Side-chain chemistry at the interface between a nanobody and an ABM domain

A surface that mixes hydrophobic and charged side chains poses a double problem: a binder must cover the nonpolar patches without stripping water from charges it cannot pair. The largely helical site studied here, on an ABM domain-containing protein from Verrucomicrobiae, was of this kind. Nothing was measured, and every structure and statement about binding came from computation.

Target sequence: MFAVVVTIKAVSGKADDMIKALENNARHSRQEESCLKWEWSRHVDDPDKFAIYELYTDREAFLAHKASEHFAHWVEESTPCIEEKVAGQYDVTDPDVR

Starting nanobody: QVQLQESGGGLVQAGGSLRLSCAASGYISSDTIFGWYRQAPGKEREFVAAILSGDIIEYADSVKGRFTISRDNAKNTVYLQMNSLKPEDTAVYYCAARTADDDYKQYWGQGTQVTVSS

The predicted pose of the binder on its target:
């Protein structure tokens, strides 16, 4: 499995637009057969901070997600809302298979 | 920093074929995603096709089975083979590219006109 962890600081005043973009991306990503999890969260102290946890069957599934039209739409909608973004890509070495 | 130049548009009769080309320059890598979009008069720009690799390709439902996207990495060129053209395929066709280096920001060509006469 392949995981992606993203943190975002939204531009002041753009949090609602960021949420619309997050909701749309989440809805479409969850329809991808090889996207096992796509969750976004809001920071407990800063309403302009968000986190995204993404889980895919493998790196190729993540690349297909990046190649999708709904991902291109996410980039277009979210980029004006982003002040800072940090993303990491991870191989899952101890998967939760319960 | 990707620059895109479309070619191959023109006038064609319904049922005919065209092949669009898009020459890319600037930073192009194996993880660059190319796409084709189109915009008919009075309509919003719509997705046509995208390619990352021979195994990672997406088509809009309206063109599946008629259009084929491909890429030549040696020439940094992407193609759209359009077969069985219909009058409703009439539009300006735009090449697009996105890469990880710019957080998948989409770059656009200037467009090429395709006109399908009935």
């Amino acid at each position: 499995m392949f995981a992606v962890v993203v943190t975002i600081k939204a531009v002041s005043g753009k949090a609602d637009d960021m949420i619309k973009a997050l909701e749309n991306n989440a809805r479409h990503s969850r329809q991808e057969e090889s996207c096992l999890k796509w969750e976004w969260s809001r920071h407990v102290d800063d309403p302009d901070k968000f986190a995204i946890y993404e889980l895919y069957t493998d790196r190729e599934a993540f690349l297909a997600h990046k190649a999708s039209e709904h991902f291109a739409h996410w980039v277009e909608e979210s980029t004006p809302c982003i002040e800072e973004k940090v993303a990491g890509q991870y191989d899952v070495t101890d998967p939760d298979v319960r | 920093q990707v620059q895109l130049q479309e070619s191959g548009g023109g006038l064609v009769q319904a049922g005919g074929s065209l092949r669009l080309s898009c020459a890319a320059s600037g930073y192009i890598s194996s993880d660059t995603i190319f796409g084709w979009y189109r915009q008919a008069p009075g309509k919003e720009r719509e997705f046509v096709a995208a390619i990352l690799s021979g195994d990672i390709i997406e088509y809009a439902d309206s063109v599946k089975g008629r259009f084929t996207i491909s890429r030549d990495n040696a020439k940094n060129t992407v193609y759209l083979q359009m077969n069985s053209l219909k009058p409703e395929d009439t539009a300006v066709y735009y090449c697009a590219a996105r890469t990880a280096d710019d957080d998948y920001k989409q770059y656009w060509g200037q467009g090429t006109q395709v006109t399908v006469s009935s």

Residues were numbered sequentially along each chain, without an antibody numbering scheme. In the starting model, the nanobody's CDR2 lay against target L63 and A64, CDR3 reached from target K66 to K85, and framework residues Y37 and F47 met target E69. Each mutant was made from, and compared with, the best design up to that point, called the working design. All substitutions were in the nanobody.

The first mutant combined E58→D in CDR2 with A100→V in CDR3 and was predicted to destabilize the complex greatly. E58 had hydrogen-bonded to the backbone of target E69, whereas A100 had no consistent partner. Aspartate's shorter reach may have mattered, but the mutant could not be placed reliably, and the two effects were inseparable.

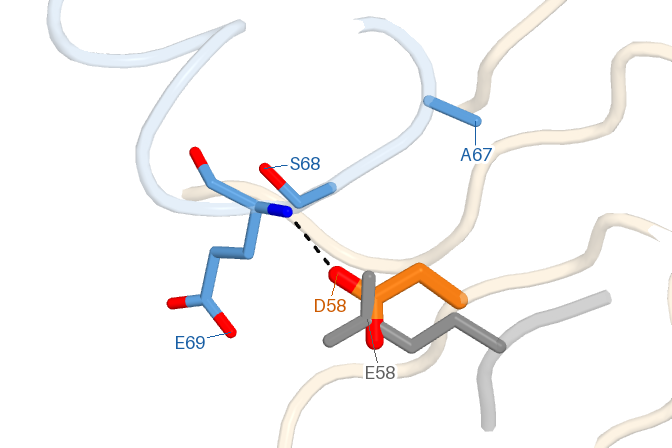
E58→D near target A67, S68 and E69, with the old side chain in gray, the new one in orange and target residues in blue. Each close-up shows one of several predicted models, with close polar atoms joined by dashes; some don't hold up in repeat predictions, and the text doesn't count them.

With D31→L in CDR1 and Y104→L in CDR3, a much weaker binder was expected. D31 had made no lasting contact, but Y104 had rested against target K66 and F71. Loss of its ring was a possible cause, although no dependable binding geometry emerged.

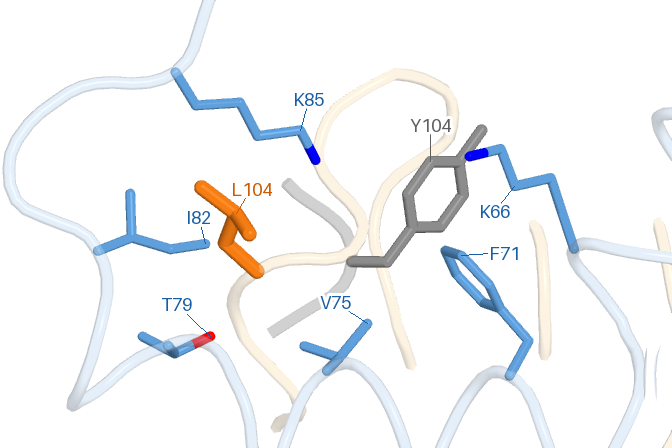
Y104→L, overlaid on the earlier pose, with target K66, F71, I82 and K85.

Pairing E58→N with Y104→W was predicted to destabilize the complex. Both residues had touched the target, and their replacements kept hydrogen-bonding capacity and aromatic character, respectively. Such resemblance did not suffice here, and the binding mode became uncertain.

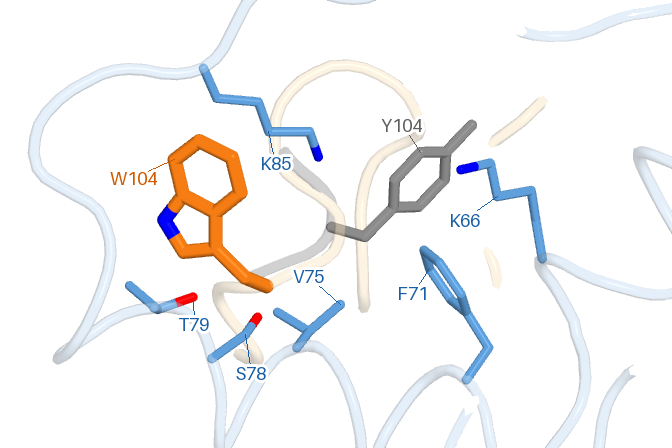
Y104→W, overlaid on the earlier pose, with target K66, F71, V75 and K85.

The CDR3 substitutions R98→Y and Y104→G gave a far weaker predicted binder. R98 had hydrogen-bonded to the backbone of target K66, A67 and S68, an arrangement suited to arginine's multiple donors. Tyrosine could hardly reproduce it, and glycine removed the side chain at 104 altogether. No convincing complex was obtained.

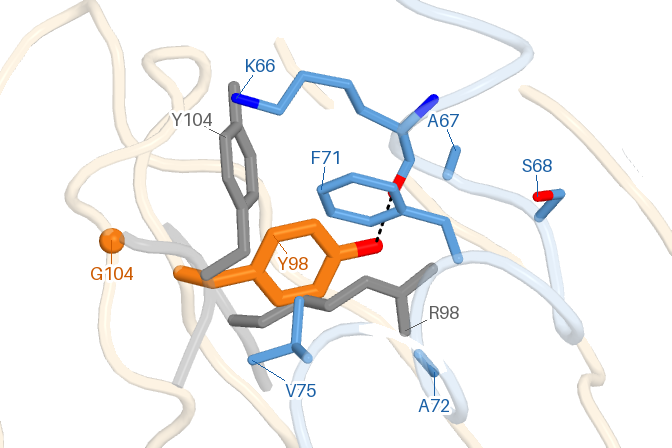
R98→Y and Y104→G with target K66, A67, S68 and F71.

A weaker binder was also expected from L52→E in CDR2 together with R98→F. The former put a charge where leucine had covered target L63, and the latter left no side-chain donor for the target backbone. Either could have accounted for the poorly defined pose.

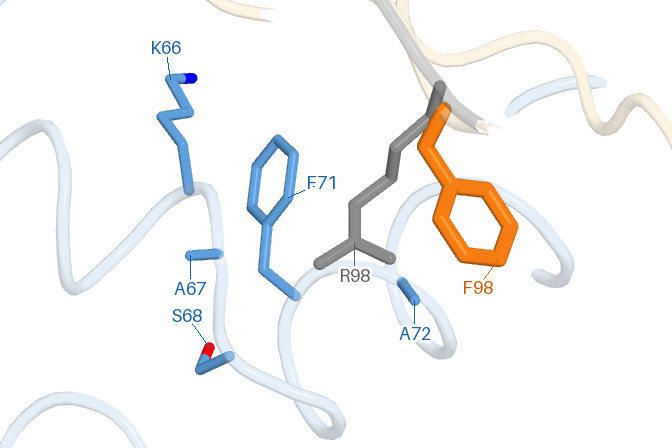
R98→F, overlaid on the earlier pose, with target K66, A67 and S68.

On its own, L52→I was predicted to destabilize the complex severely, leaving no reliable pose. Isoleucine matches leucine in size and hydrophobicity but branches closer to the backbone. The contact with target L63 therefore seemed to depend on shape.

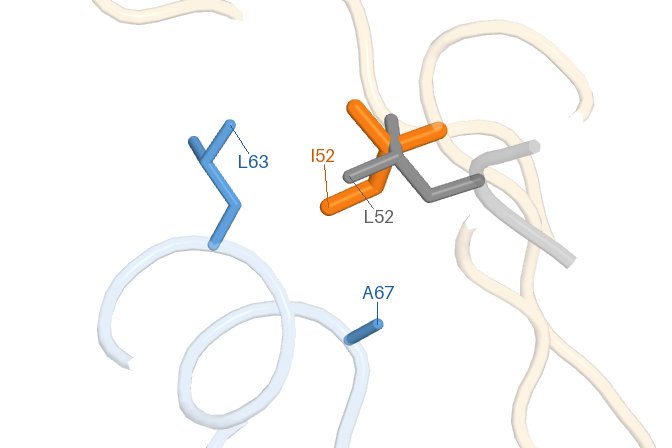
L52→I beside target L63 and A67.

The mutant carrying E58→Y and R98→E was expected to bind much more weakly. Both residues had hydrogen-bonded to the target backbone, and glutamate at 98 would repel the carbonyl oxygens that arginine attracts. With no trustworthy model, the share due to the bulky tyrosine remained unknown.

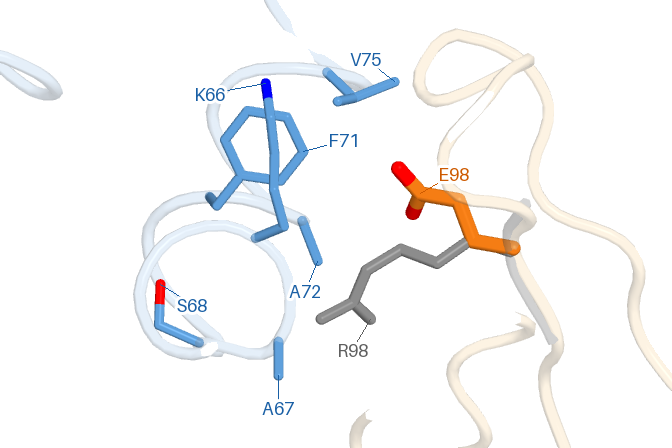
R98→E, overlaid on the earlier pose, with target K66, A67 and S68.

Together, E58→N and A100→V were predicted to stabilize the complex, and this mutant became the working design. Position 58 exchanged its hydrogen bond to the target backbone at E69 for one at A67. V100 met target F62 and L63, a natural setting for a small hydrophobic side chain, and its backbone bonded to target K66. The whole nanobody shifted: R98 gained target F71 and V75 and F47 gained A72, while Y37 lost E69 and I33 lost A67. Each substitution had appeared in a poorer mutant, so the gain could be assigned only to the pair.

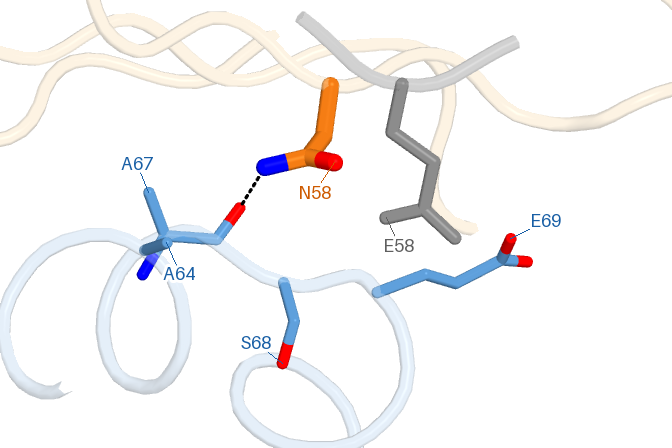
E58→N with target A64, A67, S68 and E69.

On this background, N58→F with R98→L was predicted to be strongly destabilizing, and no credible pose remained. Neither new side chain could hydrogen-bond, as N58 had to the backbone of target A67 and R98 to that of K66. Hydrophobic bulk apparently offered no compensation, even near target F71 and V75.

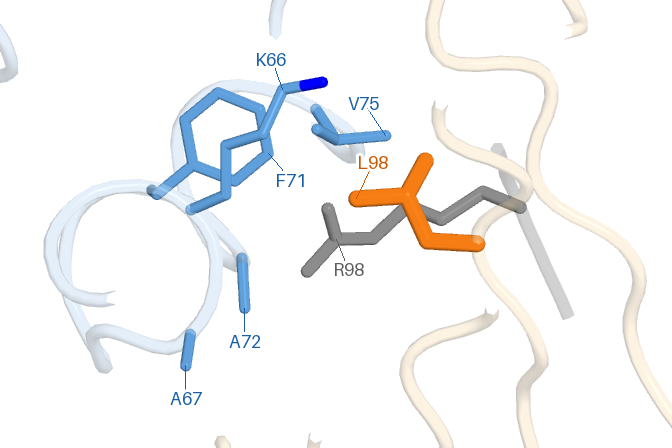
R98→L with target K66, F71 and V75.

L52→K yielded a far weaker expected binder whose placement was unresolved. Although target E60 lay nearby, leucine's partner had been L63, which a flexible, charged side chain would probably cover poorly.

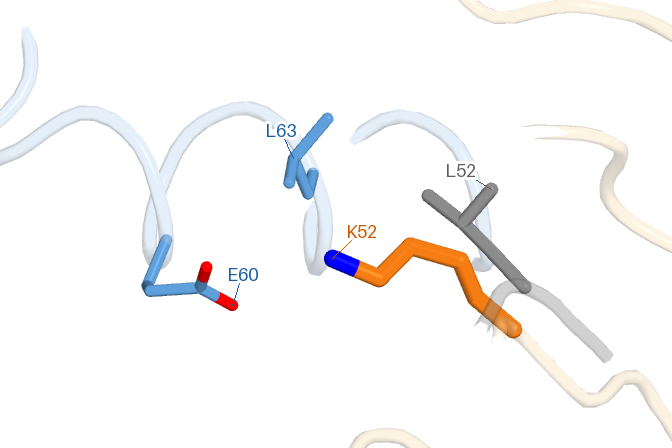
L52→K near target E60 and L63.

The CDR3 substitution D103→W left predicted stability essentially unchanged and was not adopted. D103 had formed salt bridges with target K66 and K85 and touched F71. Tryptophan instead spread across target F71, W74, V75, I82 and K85 and hydrogen-bonded to S78, while the nanobody's D102 took up a salt bridge with K85. New nonpolar contact and this replacement charge pair plausibly offset what was lost.

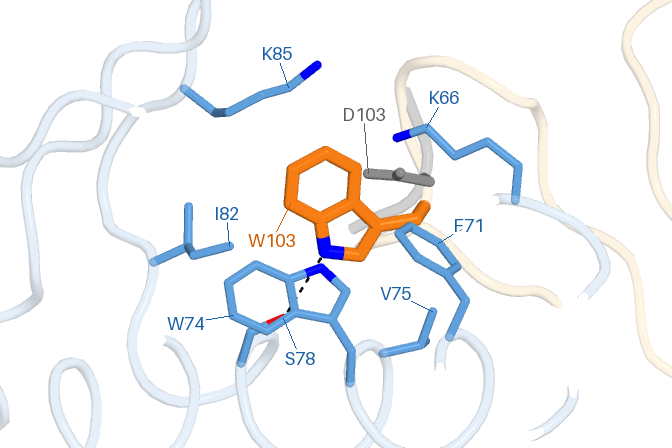
D103→W among target K66, F71, W74, V75, S78, I82 and K85.

For D103→N, the prediction was a greatly destabilized complex with no well-defined geometry. Asparagine has nearly the shape of aspartate, but offered neither a charge for target K66 and K85 nor tryptophan's broad surface. This suggested that the position needed one or the other.

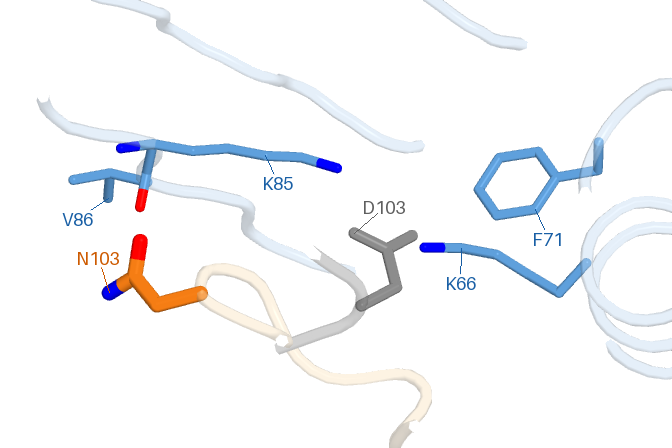
D103→N, overlaid on the earlier pose, with target K66, F71 and K85.

When D31→L and Y104→L were introduced into the current working design, a stronger binder was expected, and both were carried forward. Since the shift in pose, Y104 had lain against target I82 and K85, with a backbone hydrogen bond to T79. Leucine lost that bond but kept both neighbors, suiting isoleucine and the hydrocarbon stem of lysine. L31 only grazed target R59 and L63, much as D31 had grazed R59, and I33 regained target A67. Neither substitution was isolated, but the new surroundings of 104 may explain why the pair now fared differently.

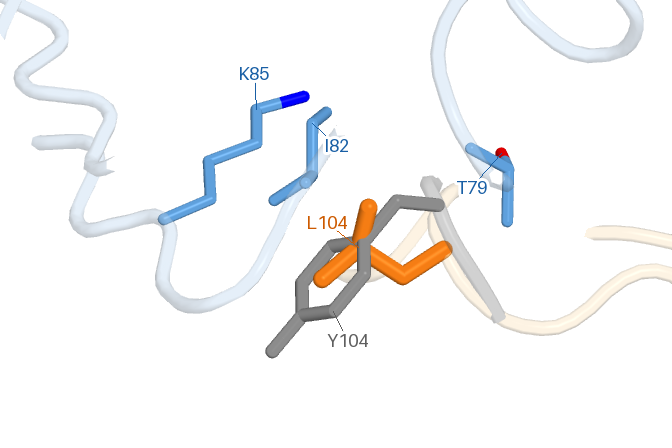
Y104→L with target T79, I82 and K85.

Next, L104→I was predicted to destabilize the complex. A backbone hydrogen bond to target T79 returned, but the contacts with I82 and K85 disappeared. Leucine's nonpolar fit appeared to be worth more than that bond.

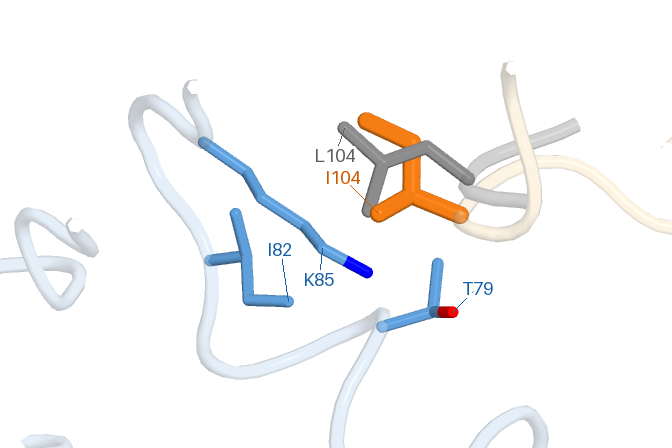
L104→I beside target T79, I82 and K85.

Combining L52→N with L104→I produced a much weaker predicted binder that could not be positioned with confidence. The larger penalty than for L104→I alone suggested an added cost from setting a polar amide against target L63.

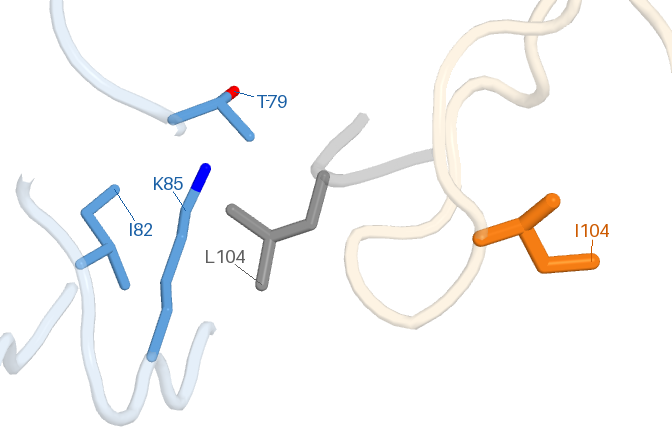
L104→I, overlaid on the earlier pose, with target T79, I82 and K85.

Substantial destabilization was predicted for I56→L in CDR2 with V100→M. Both original residues had contacted target L63, and V100 also F62. The replacements remained hydrophobic but lacked β-branching, so altered shape was a plausible cause, though no settled pose showed which mattered.

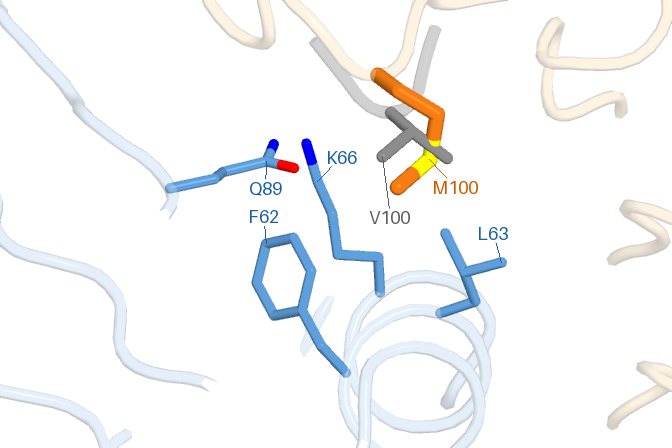
V100→M with target F62, L63, K66 and Q89.

The single substitution N58→D was expected to give a stronger binder and entered the working design. The hydrogen bond moved from the backbone of target A67 to that of E69, and a contact with S68 appeared. A carboxylate is a good acceptor for a backbone NH, which may explain the gain. Yet D58 and V100 had fared badly in the first mutant, so the benefit seemed to require the changes at 31, 104 or both.

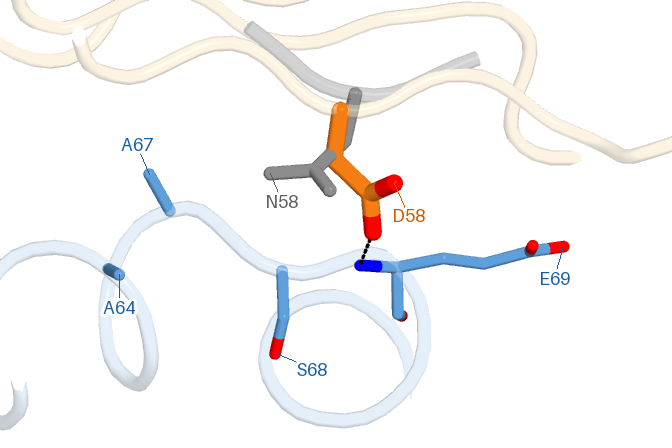
N58→D with target A64, A67, S68 and E69.

D58→Q with L104→K was predicted to destabilize the complex considerably. Glutamine preserved the contacts with target S68 and E69, whereas lysine gave up T79, I82 and K85 and merely brushed V75. Elsewhere, R98 lost target V75 and V100 lost F62. The contacts pointed toward position 104, where a positive charge would sit poorly near target K85, but losing the charge at 58 could also have contributed.

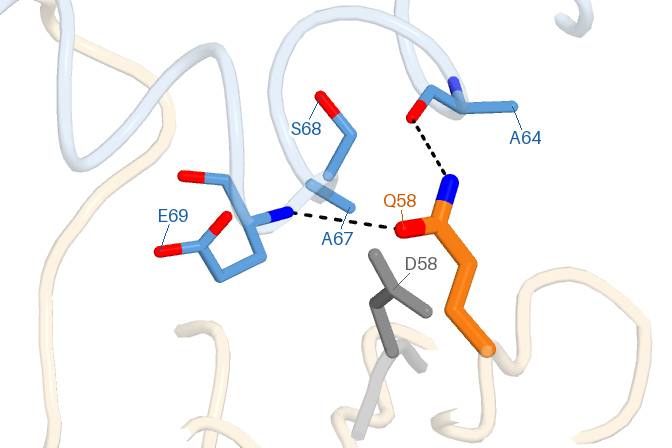
D58→Q with target A64, A67, S68 and E69.

The best design overall carried D31→L, E58→D, A100→V and Y104→L. It had a confidently modelled interface and was expected to bind far more strongly than the starting nanobody. These were exactly the substitutions of the first two mutants, each pair of which had been strongly unfavorable alone.

Final nanobody: QVQLQESGGGLVQAGGSLRLSCAASGYISSLTIFGWYRQAPGKEREFVAAILSGDIIDYADSVKGRFTISRDNAKNTVYLQMNSLKPEDTAVYYCAARTVDDDLKQYWGQGTQVTVSS

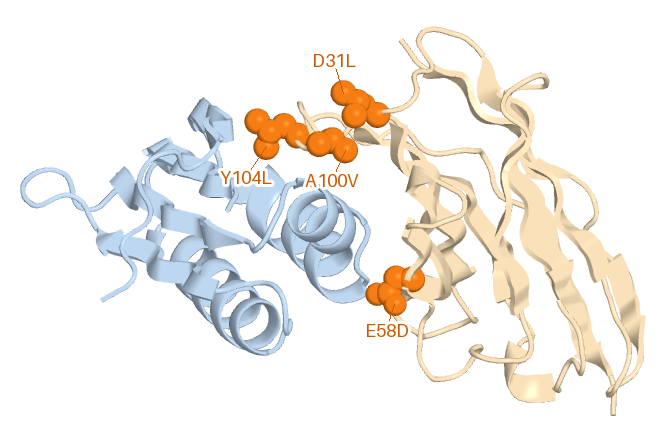
The final complex, with the target in pale blue, the nanobody in pale orange and the side chains that differ from the start as orange spheres.

For this target, the predictions favored closely fitted nonpolar side chains: nanobody L52, I56 and V100 around target L63 and neighboring F62 and A64, and L104 against target T79, I82 and K85. The favored polar anchors were R98 at the target's K66 backbone, D58 at its E69 backbone, and D103 between its K66 and K85, where tryptophan was a comparable alternative. Nanobody I33 and F47 added nonpolar contact, while R45 paired with target E76 and D101 with target Q89, although these positions were never varied. The predictions argued against polar or charged residues at 52, isoleucine at 52 or 104, and asparagine at 103. Every mutant lacking R98 also fared worse, though each carried a second substitution. The preferences at 58 and 104 depended on the rest of the design, so they were best judged in combination.